The target was a NUDIX hydrolase from an unclassified Cognatishimia, possibly a single domain of it.

Target sequence: MSVGPTPGAIAMLLHAGQFLLVKRGKDPGRGLWGFPGGHVEPGETATQAALRELTEETGVHAKALGVLTELTVKLHDSDGRVTHNYRIKAIACVYQSGTPVAADDAAAAEWVRSEDLLHGTRPLHPDVIAVARLRLEQDWG

Starting nanobody, numbered sequentially along the chain: EVQLVESGGGVVQPGGSLRLSCVASRISIKDSAMAWYRQTPGNQRDWLATIGVLGSTNYADSVKGRFTVSRDNAKNTVYLQMNSLRPEDTALYYCRDFYGPYWGQGTLVTVSS

All structures and binding outcomes here are computational predictions, not assay results.

In the first trial, the model suggested that Leu54→Trp, in the binder's CDR2, lowered affinity. Leucine had packed against the target's Leu71, Asp127 and Ala130. Tryptophan kept the backbone hydrogen bond to Asp127 and reached Thr69, but let go of Ala130, perhaps because the broad ring fitted poorly against that helix. The starting design remained the reference.

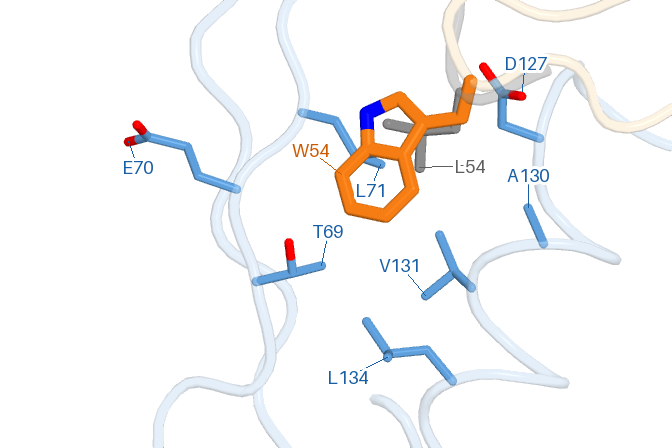
Leu54→Trp near the target's Thr69, Leu71, Asp127 and Ala130, with the old side chain gray, the new one orange and target residues blue. Only one of the repeated predictions is pictured each time, with dashes for its possible hydrogen bonds; the discussion ignores those that don't recur across predictions.

When Tyr99→Thr was introduced into CDR3, predicted binding weakened sharply. Tyrosine had lain against the target's Leu75 and Pro126 and hydrogen-bonded to His125. With threonine there was no reliable docking at all, so the short, branched side chain presumably could not replace the ring.

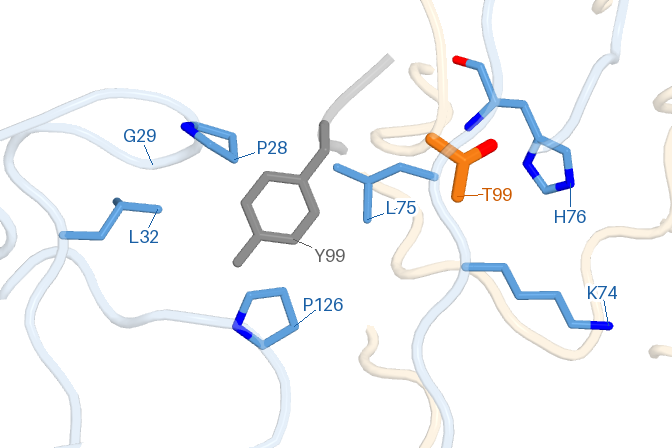
Tyr99→Thr, overlaid on the reference pose, near the target's Leu75 and Pro126.

Tyr102→Gly, also in CDR3, was expected to leave the binder sticking about as tightly as before. The ring's contacts with the target's Asp77 and Ser78 disappeared, while the binder's Pro101 picked up Ser78. That packing appeared dispensable, but the reference kept its tyrosine.

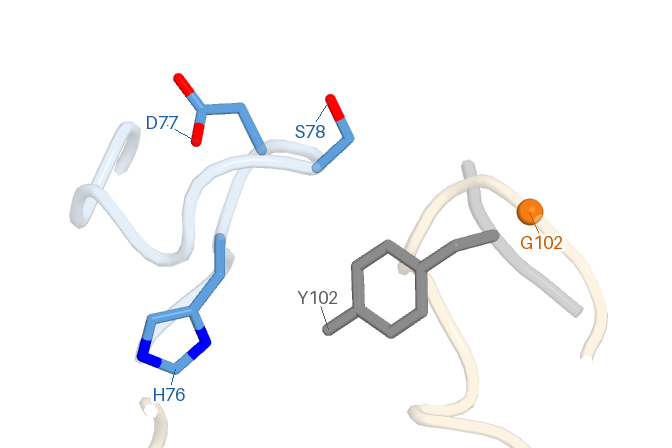
Tyr102→Gly beside the target's His76, Asp77 and Ser78.

For the binder carrying Tyr59→Lys in CDR2, predicted association was favored over the reference. Neither side chain made a lasting contact with the target, so the contacts did not explain the gain. This variant became the reference.

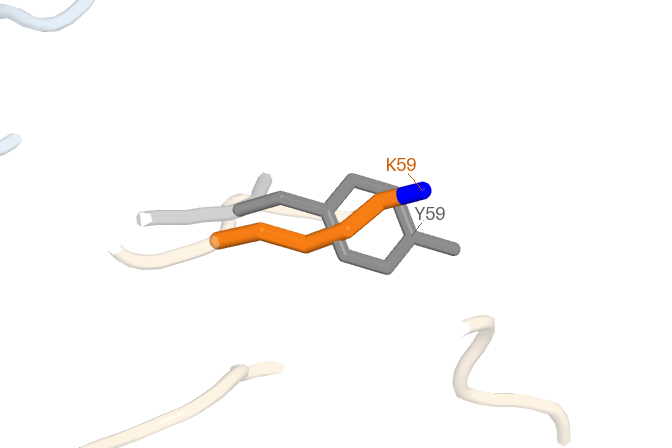
Tyr59→Lys, with no target residue near enough to be drawn.

The model next suggested that Tyr99→Asn lowered affinity. In the current reference, tyrosine touched the target's Pro28 as well as Leu75, His125 and Pro126. Asparagine kept only Leu75, adding hydrogen bonds to the backbone of Lys74 and His76, while the binder's Asp31 and Ser32 lost their own bonds to Lys74. The new polar contacts seemed a poor exchange for the ring.

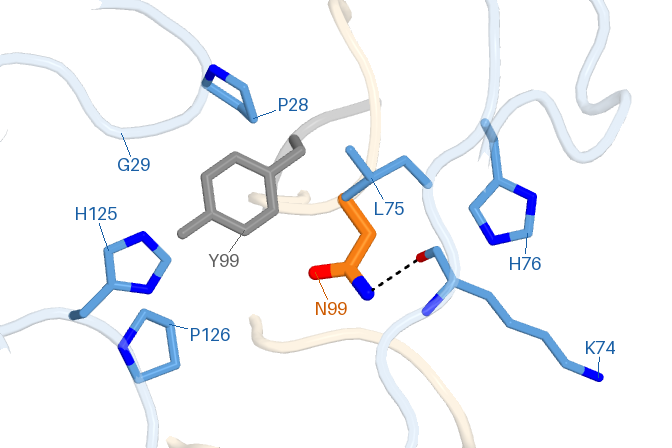
Tyr99→Asn among the target's Pro28, Lys74, Leu75, His76, His125 and Pro126.

With Leu54→Lys introduced, modelled binding weakened greatly. Lysine still met the target's Leu71 and Asp127 but, like tryptophan, lost Ala130, and it formed no salt bridge with Asp127. An unpaired charge on this partly nonpolar patch may have added to the cost, which new contacts from the binder's Asn58 did not offset.

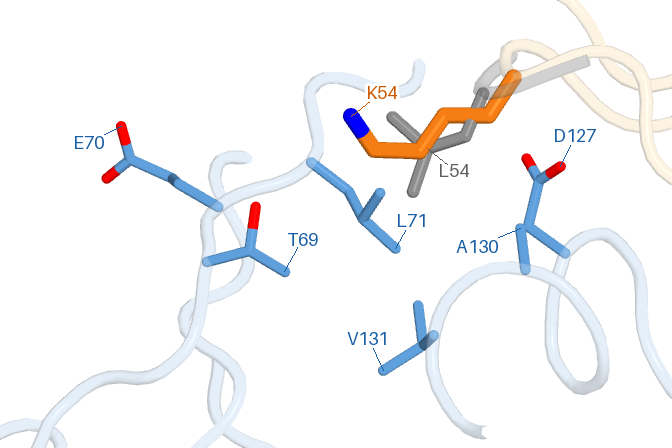
Leu54→Lys near the target's Leu71, Asp127 and Ala130.

Tyr99→His left the binder predicted to hold the target about as well as before. Histidine retained only the packing against the target's Leu75, so the contacts alone did not account for this tolerance. Unlike threonine or asparagine, though, it is aromatic, and a flat ring may have mattered more than the hydrogen bond to His125. Tyrosine stayed.

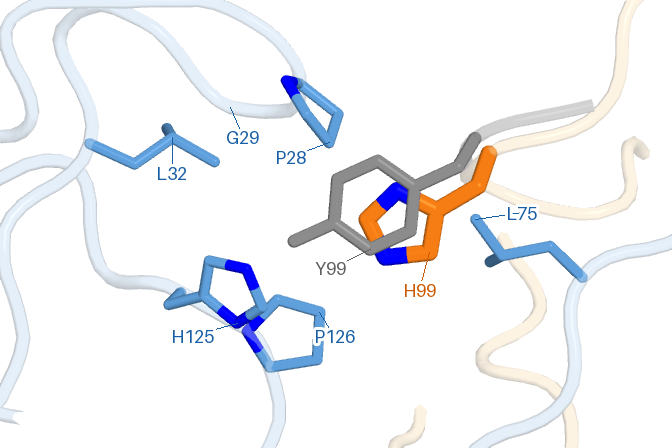
Tyr99→His among the target's Pro28, Leu75, His125 and Pro126.

For Thr50→Lys in CDR2, computed association was on par with the reference. Threonine's packing on the target's Pro126 gave way to a hydrogen bond with the backbone of Leu124, and the binder's Tyr102 gained contact with His76. The exchange looked even and was not kept.

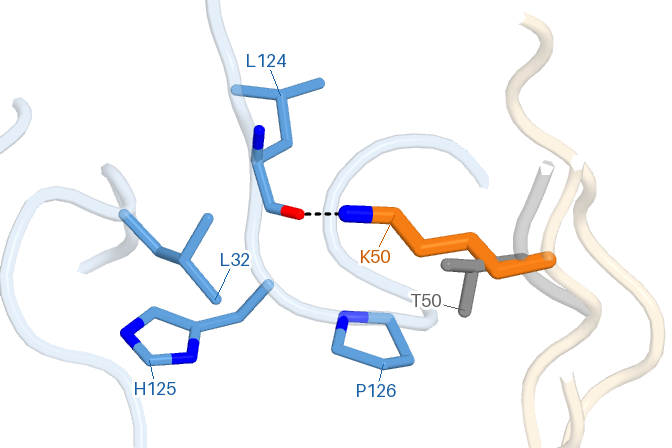
Thr50→Lys near the target's Leu124, His125 and Pro126.

According to the model, Ser56→Arg in CDR2 left affinity roughly where it was. Serine had hydrogen-bonded to the target's Asp127 and nestled against Ile129 and Ala130. Arginine kept Ala130 and reached Arg133, bringing two positive charges together, while the binder's Leu54 lost Leu71. Packing along the longer side chain may have compensated, but the reference was unchanged.

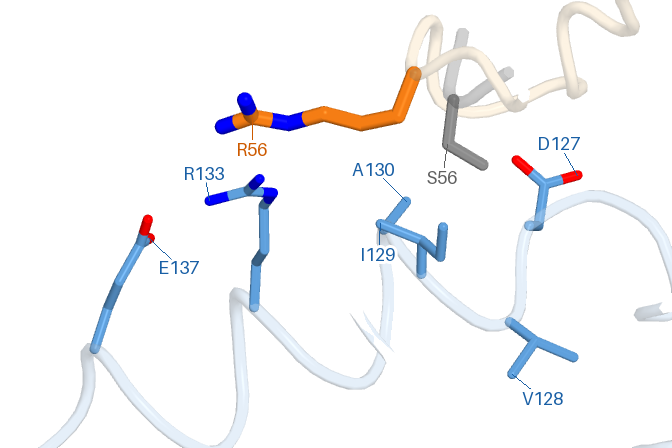
Ser56→Arg near the target's Asp127, Ile129, Ala130 and Arg133.

When Val53→His was introduced into CDR2, binding was predicted to weaken. Histidine traded the target's Leu71 for Val73 and added a second hydrogen bond to Asp127. However, the binder's Ile27 lost the target's Gly80, and its Ser32 lost the bond to Lys74, suggesting that the larger residue disturbed the seating of CDR1.

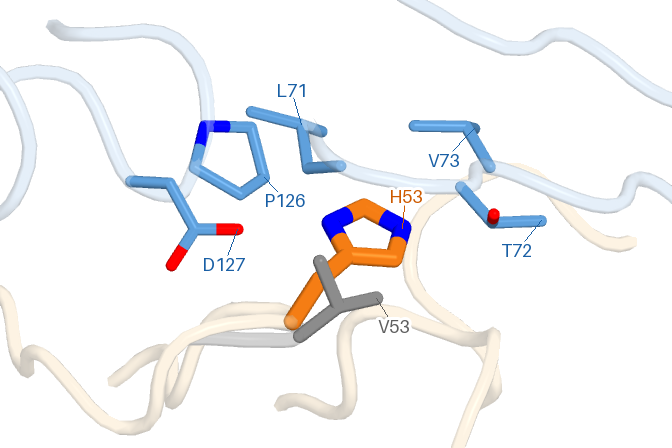
Val53→His near the target's Leu71, Val73 and Asp127.

Thr57→Met, in CDR2, was expected to leave the binder sticking much as before. Both side chains only grazed the target's Ile129, so the extra nonpolar length apparently found nothing to use. Threonine was retained.

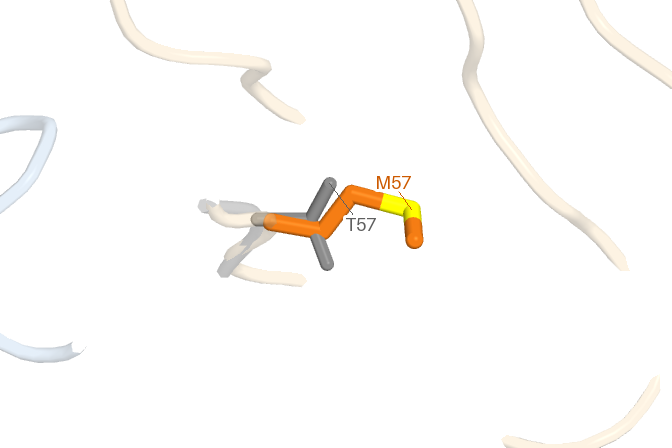
Thr57→Met, with no target residue within drawing range.

With Phe98→Tyr in CDR3, predicted association was level with the reference. Either ring rested on the target's Leu32 and Pro126, and the added hydroxyl found no partner on the target. The mutation was not carried forward.

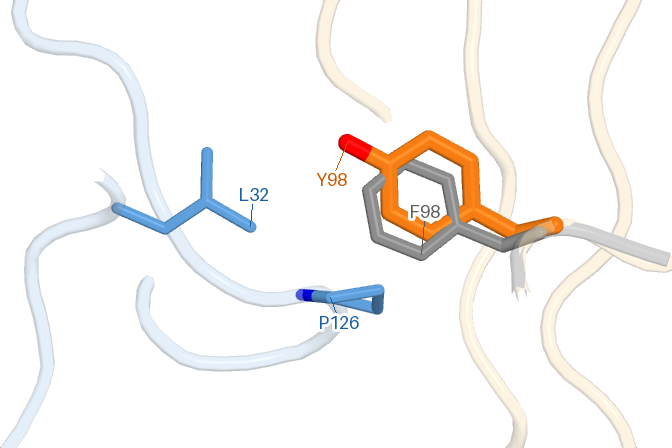
Phe98→Tyr beside the target's Leu32 and Pro126.

The model suggested that Gly52→Asn, in CDR2, left affinity far lower, and it could no longer place the binder with confidence. Glycine had just brushed the target's Pro126 and Asp127. There may have been no room for a side chain, or the loop may have needed glycine's backbone freedom to present residues 53 and 54 to Asp127.

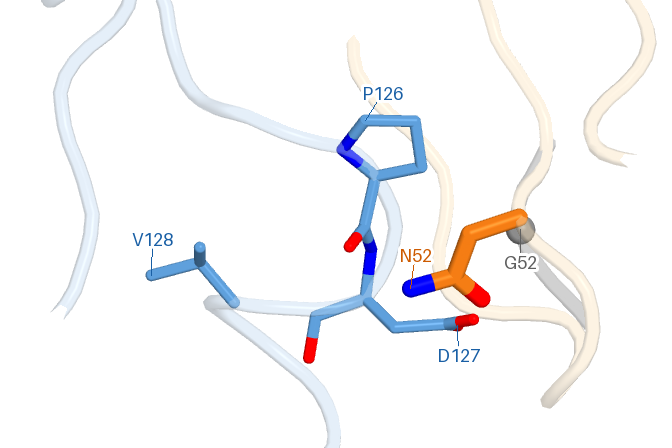
Gly52→Asn, overlaid on the reference pose, beside the target's Pro126, Asp127 and Val128.

Introducing Leu54→Tyr weakened predicted binding. Tyrosine kept the target's Leu71 and Asp127 and hydrogen-bonded to the backbone of Thr72, while the binder's Ser32 lost its bond to Lys74. Like tryptophan and lysine, it gave up Ala130, which suggested that leucine's compact, branched shape suited that spot on the helix.

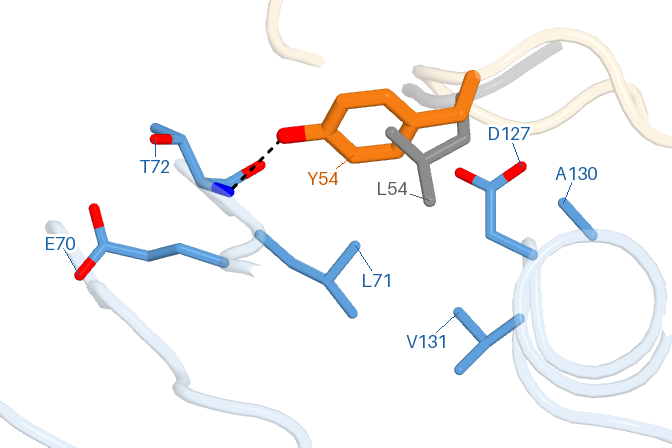
Leu54→Tyr near the target's Leu71, Thr72, Asp127 and Ala130.

Ser32→Tyr, in CDR1, was predicted to make the binder stick more tightly. Serine had offered a hydrogen bond to the backbone of the target's Lys74, whereas tyrosine lay along Lys74, Leu75 and His76. The binder's Asp31 lost its salt bridge and backbone bond to Lys74, but its Ser56 and Asn58 gained hydrogen bonds to the target's Asp127 and Arg122, respectively. Covering the strand with a ring probably outweighed the lost polar contacts. This became the reference, with Lys59 retained.

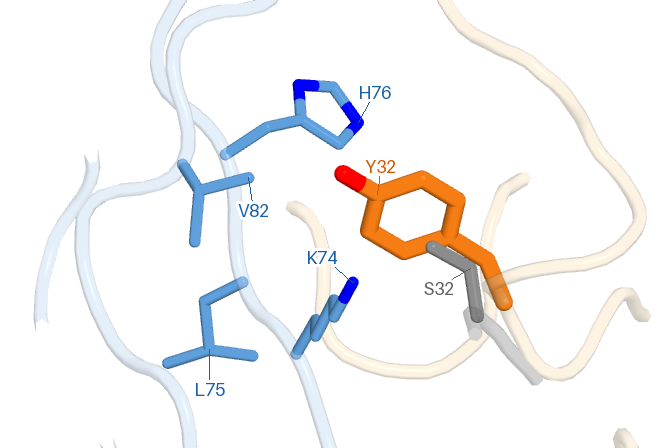
Ser32→Tyr alongside the target's Lys74, Leu75 and His76.

For the binder carrying Phe98→Pro, modelled association was favored over that reference. Proline gave up the target's Leu32 and only skimmed Pro126, and the binder's Asp97 lost a hydrogen bond to His76. Next door, however, the binder's Tyr99 gained packing against the target's Pro28, Gly29 and His125. Proline restricts the backbone and may have shaped CDR3 to seat that tyrosine better. The mutation joined the reference.

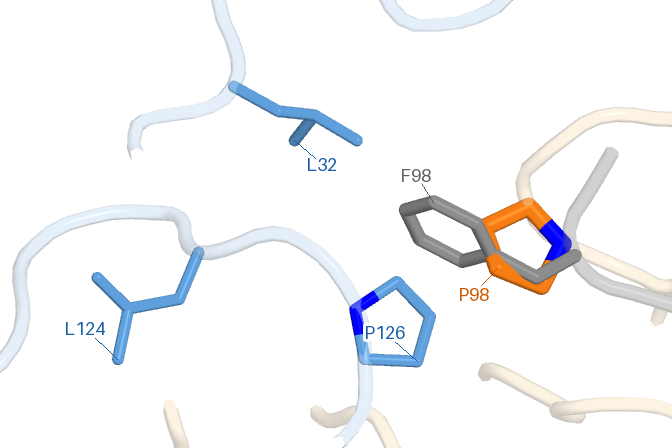
Phe98→Pro near the target's Leu32, Leu124 and Pro126.

On that background, the model suggested that Tyr99→Ala lowered affinity drastically. Tyrosine had spanned the target's Pro28, Gly29, Leu75, His125 and Pro126, and with alanine no dependable binding mode emerged. A methyl group presumably left that space empty, consistent with only histidine having substituted without a clear cost.

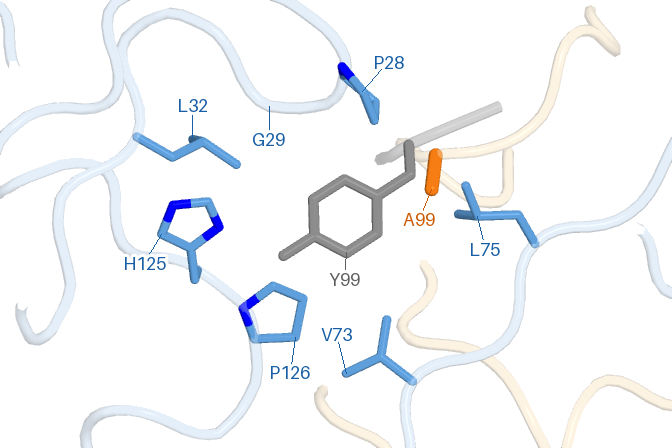
Tyr99→Ala, overlaid on the reference pose, among the target's Pro28, Gly29, Leu75, His125 and Pro126.

The best design therefore combined Tyr59→Lys, Ser32→Tyr and Phe98→Pro. It was predicted to bind far better than the starting nanobody, with a confidently modelled interface.

Final sequence: EVQLVESGGGVVQPGGSLRLSCVASRISIKDYAMAWYRQTPGNQRDWLATIGVLGSTNKADSVKGRFTVSRDNAKNTVYLQMNSLRPEDTALYYCRDPYGPYWGQGTLVTVSS

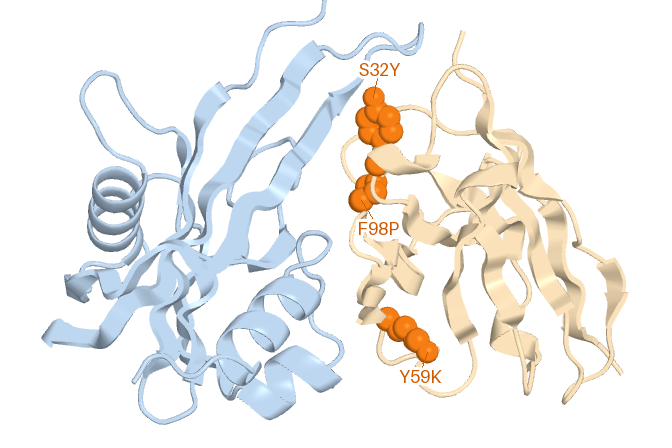
The final complex, with the target pale blue, the binder pale orange and the side chains that differ from the start as orange spheres.

Overall, the predictions favored aromatic rings at two binder positions: tyrosine at 32, along the target's Lys74 to His76, and tyrosine at 99, between Pro28, Leu75, His125 and Pro126. Histidine was tolerated at 99, but alanine, threonine and asparagine were not. Proline was preferred at 98, apparently for its effect on that neighbor.

In CDR2, the predictions favored glycine at 52, valine at 53 and leucine at 54, with the backbone of the latter two bonded to the target's Asp127 and the leucine against Ala130. The substitutions to avoid were asparagine at 52, histidine at 53, and a large ring or lysine at 54, even where they brought an extra hydrogen bond. Binder positions 50, 56, 57 and 102 each tolerated the one change tried, and lysine at 59 was favored for reasons the contacts did not reveal.